The target is a bacterial 8-oxo-dGTP diphosphatase.

Target sequence: MIEVVGAVIEFDGKLLAFQRGAAKYDYIANKYEFPGGKVEEGEDHKFALARELKEELELEAEVNDYVTTLEHAYPDFSIKMHCFIVHLDQFDGKLKEHKRFAHVSLTDADRLDWIEADRPVLQILKKRFTHVFTG

Starting nanobody (VHH), numbered sequentially along the chain: QVQLVESGGGLVQPGGSLRLSCAASGIILSMASVGWYRQAPGKQRELVARSSRSGSTEYADSVKGRFTISRDNDKSTVYLQMNSLKPEDTAVYYCNILYLDTVTGIGFSSWGQGTQVTVSS

A model of the two together, with the target as the first chain:
Amino acid sequence: MIEVVGAVIEFDGKLLAFQRGAAKYDYIANKYEFPGGKVEEGEDHKFALARELKEELELEAEVNDYVTTLEHAYPDFSIKMHCFIVHLDQFDGKLKEHKRFAHVSLTDADRLDWIEADRPVLQILKKRFTHVFTG
Amino acid sequence: QVQLVESGGGLVQPGGSLRLSCAASGIILSMASVGWYRQAPGKQRELVARSSRSGSTEYADSVKGRFTISRDNDKSTVYLQMNSLKPEDTAVYYCNILYLDTVTGIGFSSWGQGTQVTVSS
Repeated sequence: MIEVVGAVIEFDGKLLAFQRGAAKYDYIANKYEFPGGKVEEGEDHKFALARELKEELELEAEVNDYVTTLEHAYPDFSIKMHCFIVHLDQFDGKLKEHKRFAHVSLTDADRLDWIEADRPVLQILKKRFTHVFTG
Repeated sequence: QVQLVESGGGLVQPGGSLRLSCAASGIILSMASVGWYRQAPGKQRELVARSSRSGSTEYADSVKGRFTISRDNDKSTVYLQMNSLKPEDTAVYYCNILYLDTVTGIGFSSWGQGTQVTVSS
């Protein structure tokens, strides 16, 4: 079980989702995700997420409200993902790990080709976080 | 295919000026946020200046009043005017864009290869 953190990024009332590049597994490669990464041994979840956002997107972000924790089993490994809201006033960063991004309403986010583990988070956002994503 | 090519770097004395250019091809520059970053040896790449699609600008504190970002969307070119240069401005300067197609909501980022600026005391 790999423990990971994921950022649900709000910018200008819409969601930022990030498309992965090439990867070893086809169920991972080229999929959209909530950006984040592995929690290191003994590391606080919010600290881990801030570290990953700085490394991947060069963002200095404050990690806000907890969204959910989900477990998912892929064919080759399993994850436990902790998700948090991140608010941005500006997004002029860079994509170090991802090949593209999407800036879309929660409704339009359904059309993205999401990594399997991340799609249930979108439904939770539509149910419980519409006050955050107004666009 | 997006390409960014920086030019205008070089060797300059303290107090001197340089104008960097970044030629952007393969995009509509008016749909992009643009920026200049720099990286000195042994240091992390840092923001120098950026210009949003709406024309808002932002500068690192260390360059405010000395550096000016501008763009010519018709020529698909981004500029950085650097005045009153100091030895601590010595770095490789990189052009960056963040492009967003407002119809699809899909965007990407791209970097240039960099241009060396050396301010010798």

All structures and binding effects described here come from computed models of the complex, not from measurements.

## Round 1: position 104

The nanobody's CDR3 is mutated from threonine 104 to proline. Thr104 has no consistent contact with the target. In silico, the variant's affinity declines relative to the parent sequence, which is retained. No reliable binding mode emerges. The contacts do not explain the decline, but proline restricts the backbone and may distort the neighbouring Gly105, which hydrogen-bonds to target His103.

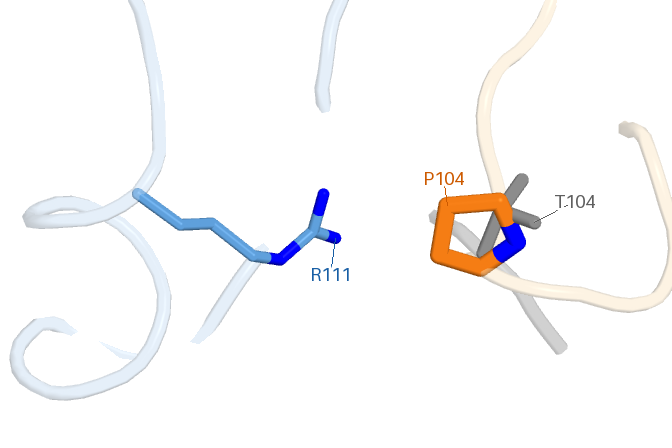
Threonine 104 to proline, overlaid on the parent's pose near target Arg111, with the old side chain in gray, the new one in orange and the target in blue. Each close-up shows one of several predicted models, with close polar atoms joined by dashes; a bond that most other predictions lack is treated as absent in the text.

## Round 2: position 106

Here isoleucine 106 to glutamine is examined, at a CDR3 residue that rests against target Ala102. Predicted binding is diminished, and the mutation is dropped. The variant cannot be placed on the target with confidence. A branched hydrocarbon probably suits the methyl group of Ala102 better than a flexible, polar amide does.

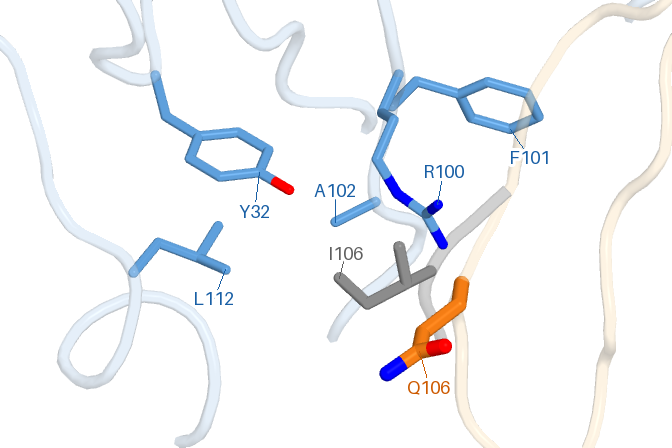
Isoleucine 106 to glutamine, with target Tyr32, Arg100, Phe101, Ala102 and Leu112.

## Round 3: position 108

The mutation is phenylalanine 108 to methionine, in CDR3, where the ring only grazes target Leu95, Lys99, Arg100 and Phe101. The variant behaves as an improved binder in the model and becomes the parent sequence.

Met108 itself only brushes target Arg100 and Phe101. Elsewhere, binder Ser109 gains a hydrogen bond to the backbone of target Gly93, while binder Leu98 loses contact with target Asp92. The benefit may therefore be indirect, with a slimmer, more flexible side chain letting the adjacent backbone settle against the target.

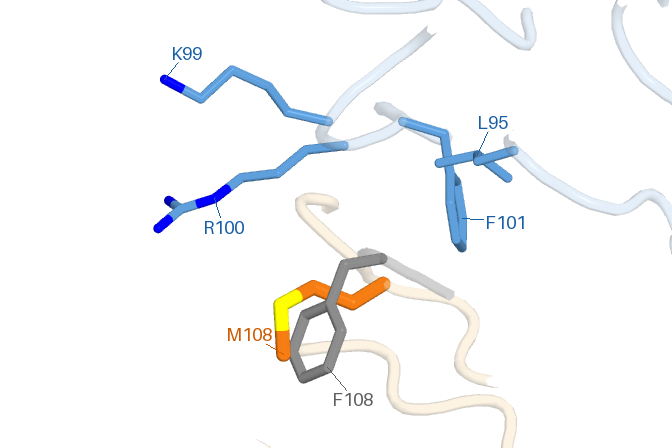
Phenylalanine 108 to methionine, with target Leu95, Lys99, Arg100 and Phe101.

## Round 4: positions 98 and 106

Two CDR3 mutations are combined, leucine 98 to isoleucine and isoleucine 106 to proline. In the parent sequence, Leu98 lies against target Phe91 and Phe101, and Ile106 against target Arg100 and Ala102. The pair is a large loss for predicted binding and is discarded.

The model finds no dependable arrangement for the complex. Isoleucine moves the branch at position 98 closer to the backbone, and proline could kink the segment that hydrogen-bonds to the target, but their effects cannot be separated.

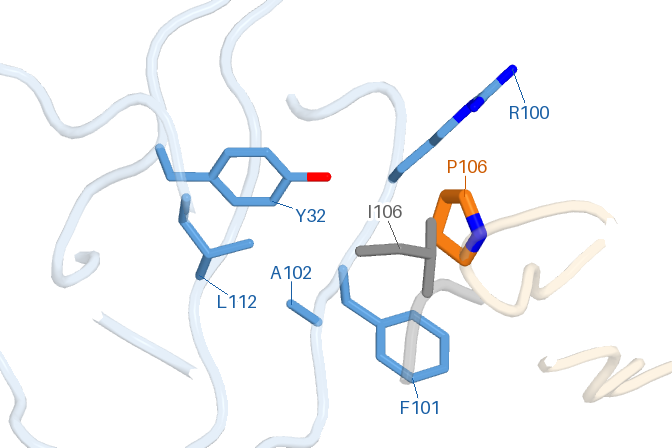
Isoleucine 106 to proline, overlaid on the parent's pose, with target Tyr32, Arg100, Phe101, Ala102 and Leu112.

## Round 5: position 105

This round changes glycine 105 to asparagine, at a CDR3 residue whose backbone hydrogen-bonds to that of target His103. The computed result is much poorer binding, so the parent sequence stands. The variant's placement is uncertain, leaving no contacts to explain the result. In this sequence context, the loop may have difficulty accommodating a side chain here.

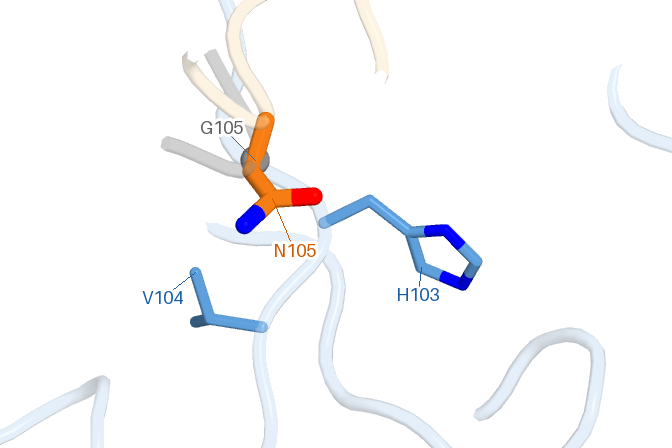
Glycine 105 to asparagine, with target His103 and Val104.

## Round 6: position 99

In CDR3, tyrosine 99 to tryptophan enlarges a residue that has only marginal contact with target Phe101. Modelled affinity falls far below that of the parent sequence, and Tyr99 is kept. No trustworthy complex is obtained. So faint an original contact does not account for the loss, although the larger ring might disturb the shape of CDR3 itself.

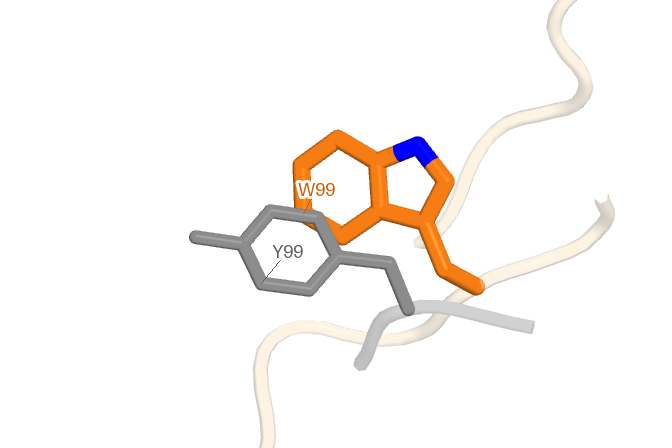
Tyrosine 99 to tryptophan, with no target residue close enough to be drawn.

## Round 7: position 98

Here leucine 98 to valine is examined, at the CDR3 residue that meets target Phe91 and Phe101. Predicted binding is greatly diminished, and the mutation is not carried forward. The variant has no well-defined position on the target. Valine is shorter than leucine and may not reach the aromatic rings. Like the isoleucine in round 4, it also branches next to the backbone, a shape that may fit poorly here.

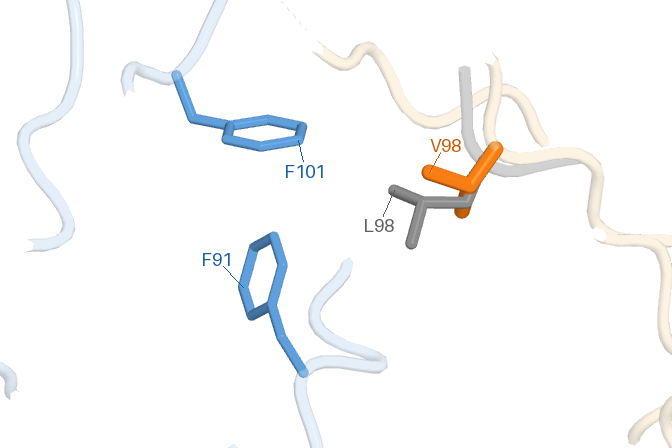
Leucine 98 to valine, overlaid on the parent's pose, with target Phe91 and Phe101.

## Round 8: position 108

The next CDR3 mutation is methionine 108 to arginine. Met108 lightly contacts target Arg100 and Phe101. The variant behaves as a severely compromised binder in the prediction, and methionine stays. Its binding mode is unresolved. Both phenylalanine and methionine are uncharged, whereas arginine would bring a positive charge close to target Arg100, making repulsion a plausible cause.

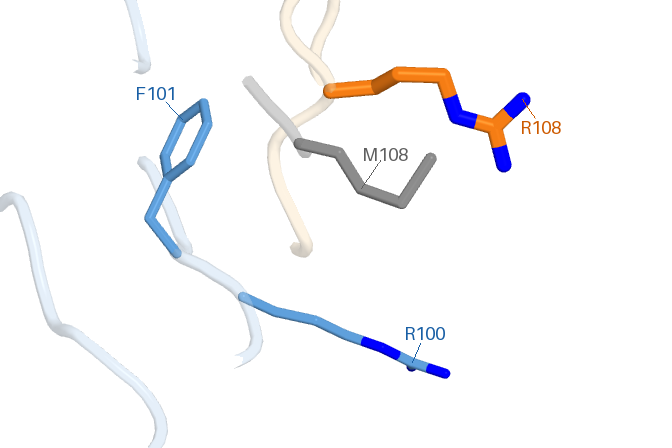
Methionine 108 to arginine, with target Arg100 and Phe101.

## Round 9: position 109

CDR3 is mutated from serine 109 to isoleucine. Ser109 forms a hydrogen bond with the backbone of target Gly93. The mutation is a predicted gain for binding and enters the parent sequence alongside Met108.

Ile109 gives up the hydrogen bond and nestles against target Phe91, Asp92, Gly93 and Leu95. Covering this loop, with its aromatic and aliphatic side chains, appears to be worth more than the polar contact that serine supplies.

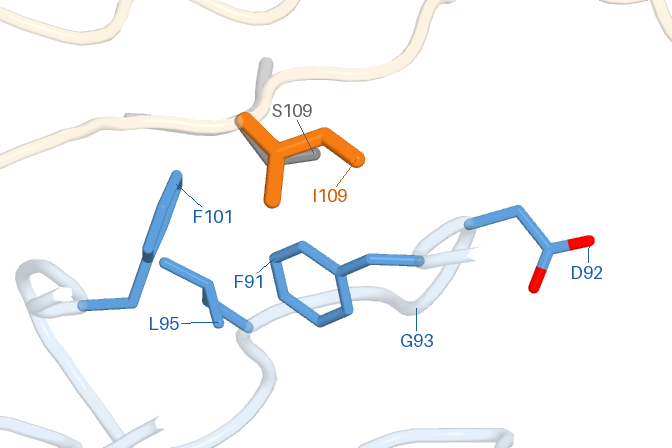
Serine 109 to isoleucine, with target Phe91, Asp92, Gly93, Leu95 and Phe101.

## Round 10: positions 100 and 106

This round pairs leucine 100 to aspartate with isoleucine 106 to asparagine, both in CDR3. Leu100 sits against target Phe101, and Ile106 against target Arg100 and Ala102. The overall prediction is much poorer binding, and neither mutation is kept.

Asp100 contacts and hydrogen-bonds to target His103, while Asn106 only skims target Tyr32, Arg100 and Phe101. Binder Leu98 gains contact with target Phe91, but binder Ile109 loses it. The backbone bond from binder Gly105 to target His103 also disappears, as does the contact of binder Gln44 with target Glu60. The new hydrogen bond seems not to repay the lost nonpolar packing and backbone pairing, though neither mutation can be singled out.

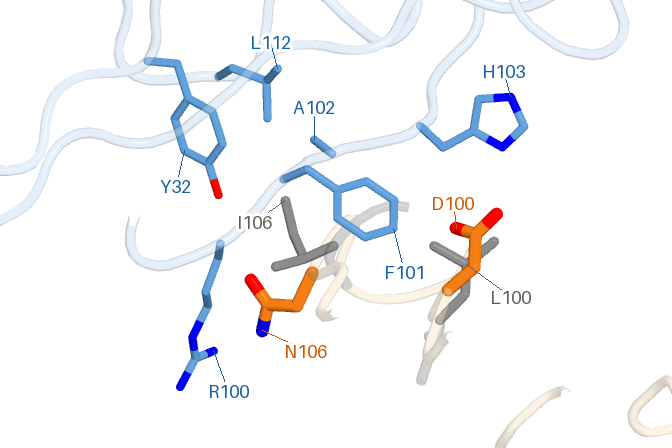
Leucine 100 to aspartate and isoleucine 106 to asparagine, with target Tyr32, Arg100, Phe101, Ala102, His103 and Leu112.

## Round 11: position 107

The mutation glycine 107 to alanine adds a methyl group where the CDR3 backbone hydrogen-bonds to the backbone of target Phe101. In silico, affinity declines sharply relative to the parent sequence, so Gly107 remains. No convincing docked structure results. The two chains may approach too closely to admit even a methyl group, or the loop may need a conformation that glycine adopts most easily.

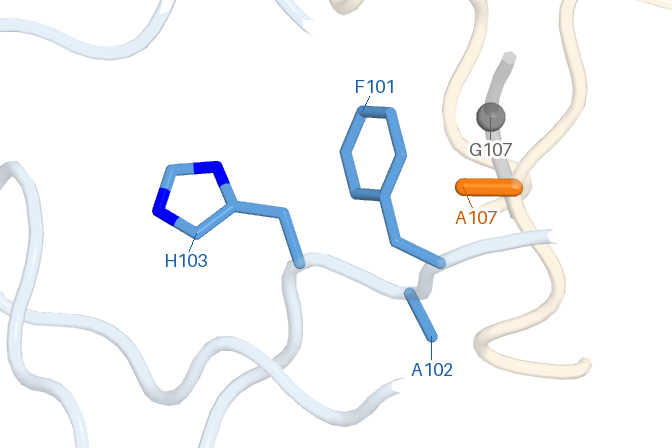
Glycine 107 to alanine, with target Phe101, Ala102 and His103.

## Round 12: position 50

Here arginine 50 to lysine is examined, at a CDR2 residue that hydrogen-bonds to target Gln90. Predicted binding is essentially unaffected, and the parent sequence keeps its arginine. Lys50 forms a hydrogen bond to the same glutamine, suggesting that either long, basic donor serves this partner.

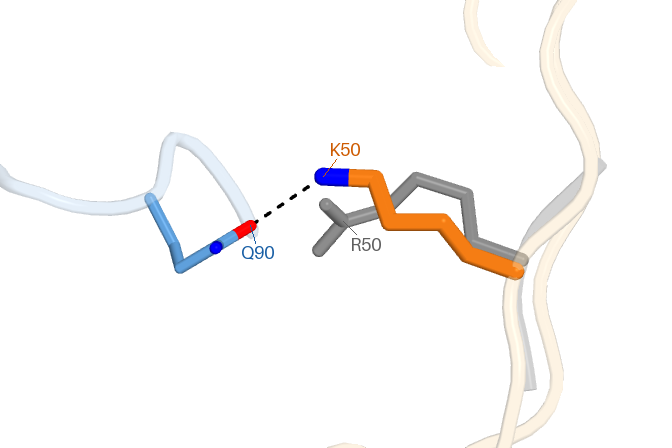
Arginine 50 to lysine, with target Gln90.

## Round 13: positions 33 and 105

Serine 33 to glutamine, in CDR1, is combined with glycine 105 to asparagine, in CDR3. Ser33 has no persistent target contact in the parent sequence, and Gly105 pairs with the backbone of target His103. The variant is modelled as an improved binder, and both mutations are carried forward.

Gln33 hydrogen-bonds to target Gln90, while binder Arg50 exchanges its own hydrogen bond to that residue for a packing contact. Asn105 keeps the backbone bond and also leans on target Val104. Binder Leu98 and Leu100 both gain contact with target Phe11, although Leu98 leaves target Phe101 and binder Ile106 leaves target Arg100.

Asn105 alone is strongly unfavourable in the round 5 prediction, so its effect appears to depend on context. Gln33 may make the difference by reaching a partner that serine cannot. However, it is never tested alone, and Ile109 has also been added since that round.

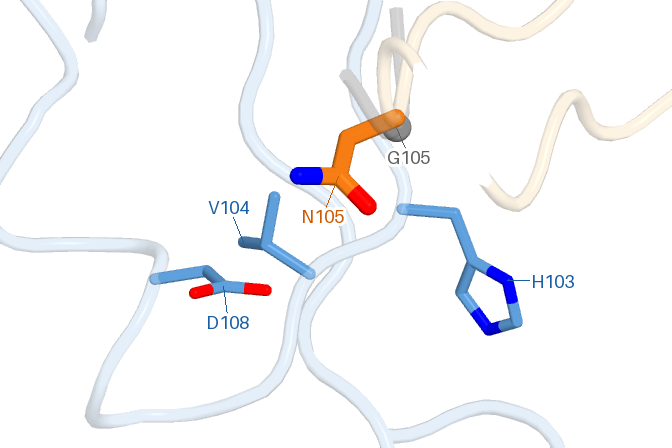
Glycine 105 to asparagine, with target His103, Val104 and Asp108.

## Round 14: position 100

The mutation leucine 100 to valine shortens a CDR3 side chain that now touches target Phe11, Phe101 and His103. It is a loss for computed binding and is set aside. Val100 retains Phe101 and His103 but no longer meets Phe11. The smaller side chain probably fills the space among these rings less completely.

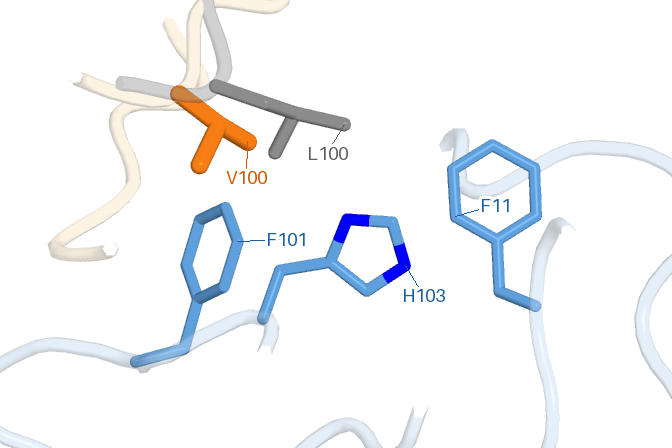
Leucine 100 to valine, with target Phe11, Phe101 and His103.

## Round 15: position 100

The same CDR3 residue, in contact with target Phe11, Phe101 and His103, is changed from leucine 100 to isoleucine. On balance, predicted binding is about the same, and Leu100 is retained. Like valine, Ile100 touches Phe101 and His103 but not Phe11. Loss of that contact alone therefore cannot explain round 14. Nonpolar volume, which isoleucine preserves and valine reduces, is the likelier factor.

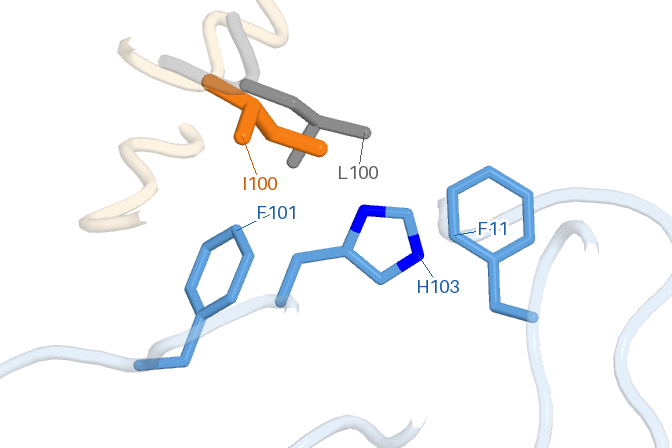
Leucine 100 to isoleucine, with target Phe11, Phe101 and His103.

## Round 16: position 109

This round changes isoleucine 109 to histidine, at a CDR3 residue seated against target Phe91, Asp92, Gly93 and Phe101. Computed affinity drops far below that of the parent sequence, and isoleucine stays. The model cannot position the variant reliably. A rigid, polar ring probably suits this site poorly, being harder to accommodate than a small serine and less hydrophobic than isoleucine.

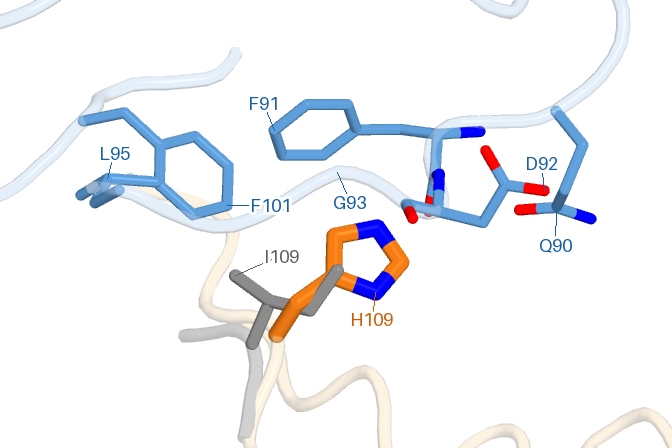
Isoleucine 109 to histidine, overlaid on the parent's pose, with target Gln90, Phe91, Asp92, Gly93, Leu95 and Phe101.

## Round 17: position 107

Here glycine 107 to leucine is examined, at the CDR3 residue paired with the backbone of target Phe101. Predicted binding is greatly diminished, and the parent sequence is unchanged. No credible binding mode is found. Together with the alanine result, this suggests that the position tolerates side chains poorly, even nonpolar ones next to an aromatic surface.

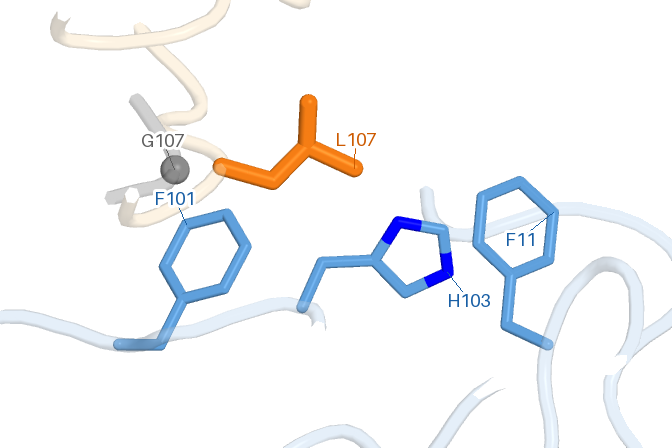
Glycine 107 to leucine, overlaid on the parent's pose, with target Phe11, Phe101 and His103.

## Final design and target preferences

The best design is the round 13 variant, which differs from the start by Gln33, Asn105, Met108 and Ile109. It is predicted to bind far better than the starting nanobody, and its interface is modelled with confidence.

Final sequence: QVQLVESGGGLVQPGGSLRLSCAASGIILSMAQVGWYRQAPGKQRELVARSSRSGSTEYADSVKGRFTISRDNDKSTVYLQMNSLKPEDTAVYYCNILYLDTVTNIGMISWGQGTQVTVSS

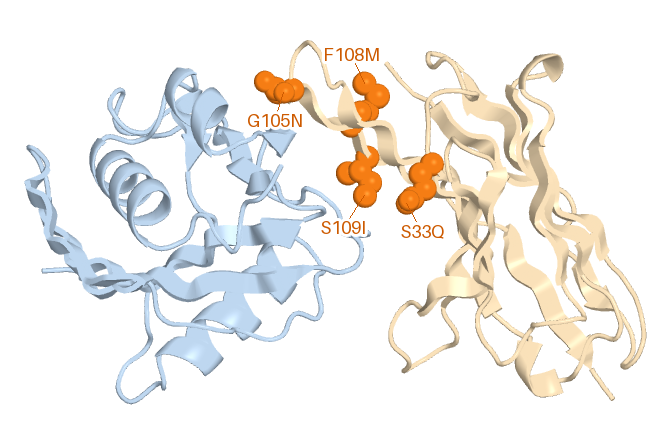
The whole final complex, with the target in pale blue, the binder in pale orange and the side chains that differ from the start as orange spheres.

The predictions favor a CDR3 that runs along the target's strand, with backbone hydrogen bonds from binder positions 105 and 107 to target His103 and Phe101. Position 107 is best left as glycine, while asparagine at 105 is favored only in the context of Gln33 and Ile109. Beside this pairing, the target's Phe11, Phe91, Phe101 and His103 call for aliphatic side chains of sufficient size: leucine at binder position 98, leucine or isoleucine at 100, and isoleucine at 109. Isoleucine at 106 and methionine at 108 are also preferred, although neither is a main contact in the final model.

Target Gln90 accepts long polar partners, with binder Gln33 supplying the hydrogen bond and Arg50 alongside. The framework completes the modelled interface, though none of these residues is varied. Binder Tyr37 hydrogen-bonds to target Asp92, and binder Gln44 to target Glu60. Binder Arg45 forms a salt bridge with target Glu58 and bonds to the Asp92 backbone, while binder Trp111 lies against target Asp92 and Lys94 and bonds to the Gly93 backbone.

The predictions disfavor proline at binder position 104, tryptophan at 99, shortening to valine at 98 or 100, a positive charge at 108, and polar replacements for the isoleucines at 106 and 109.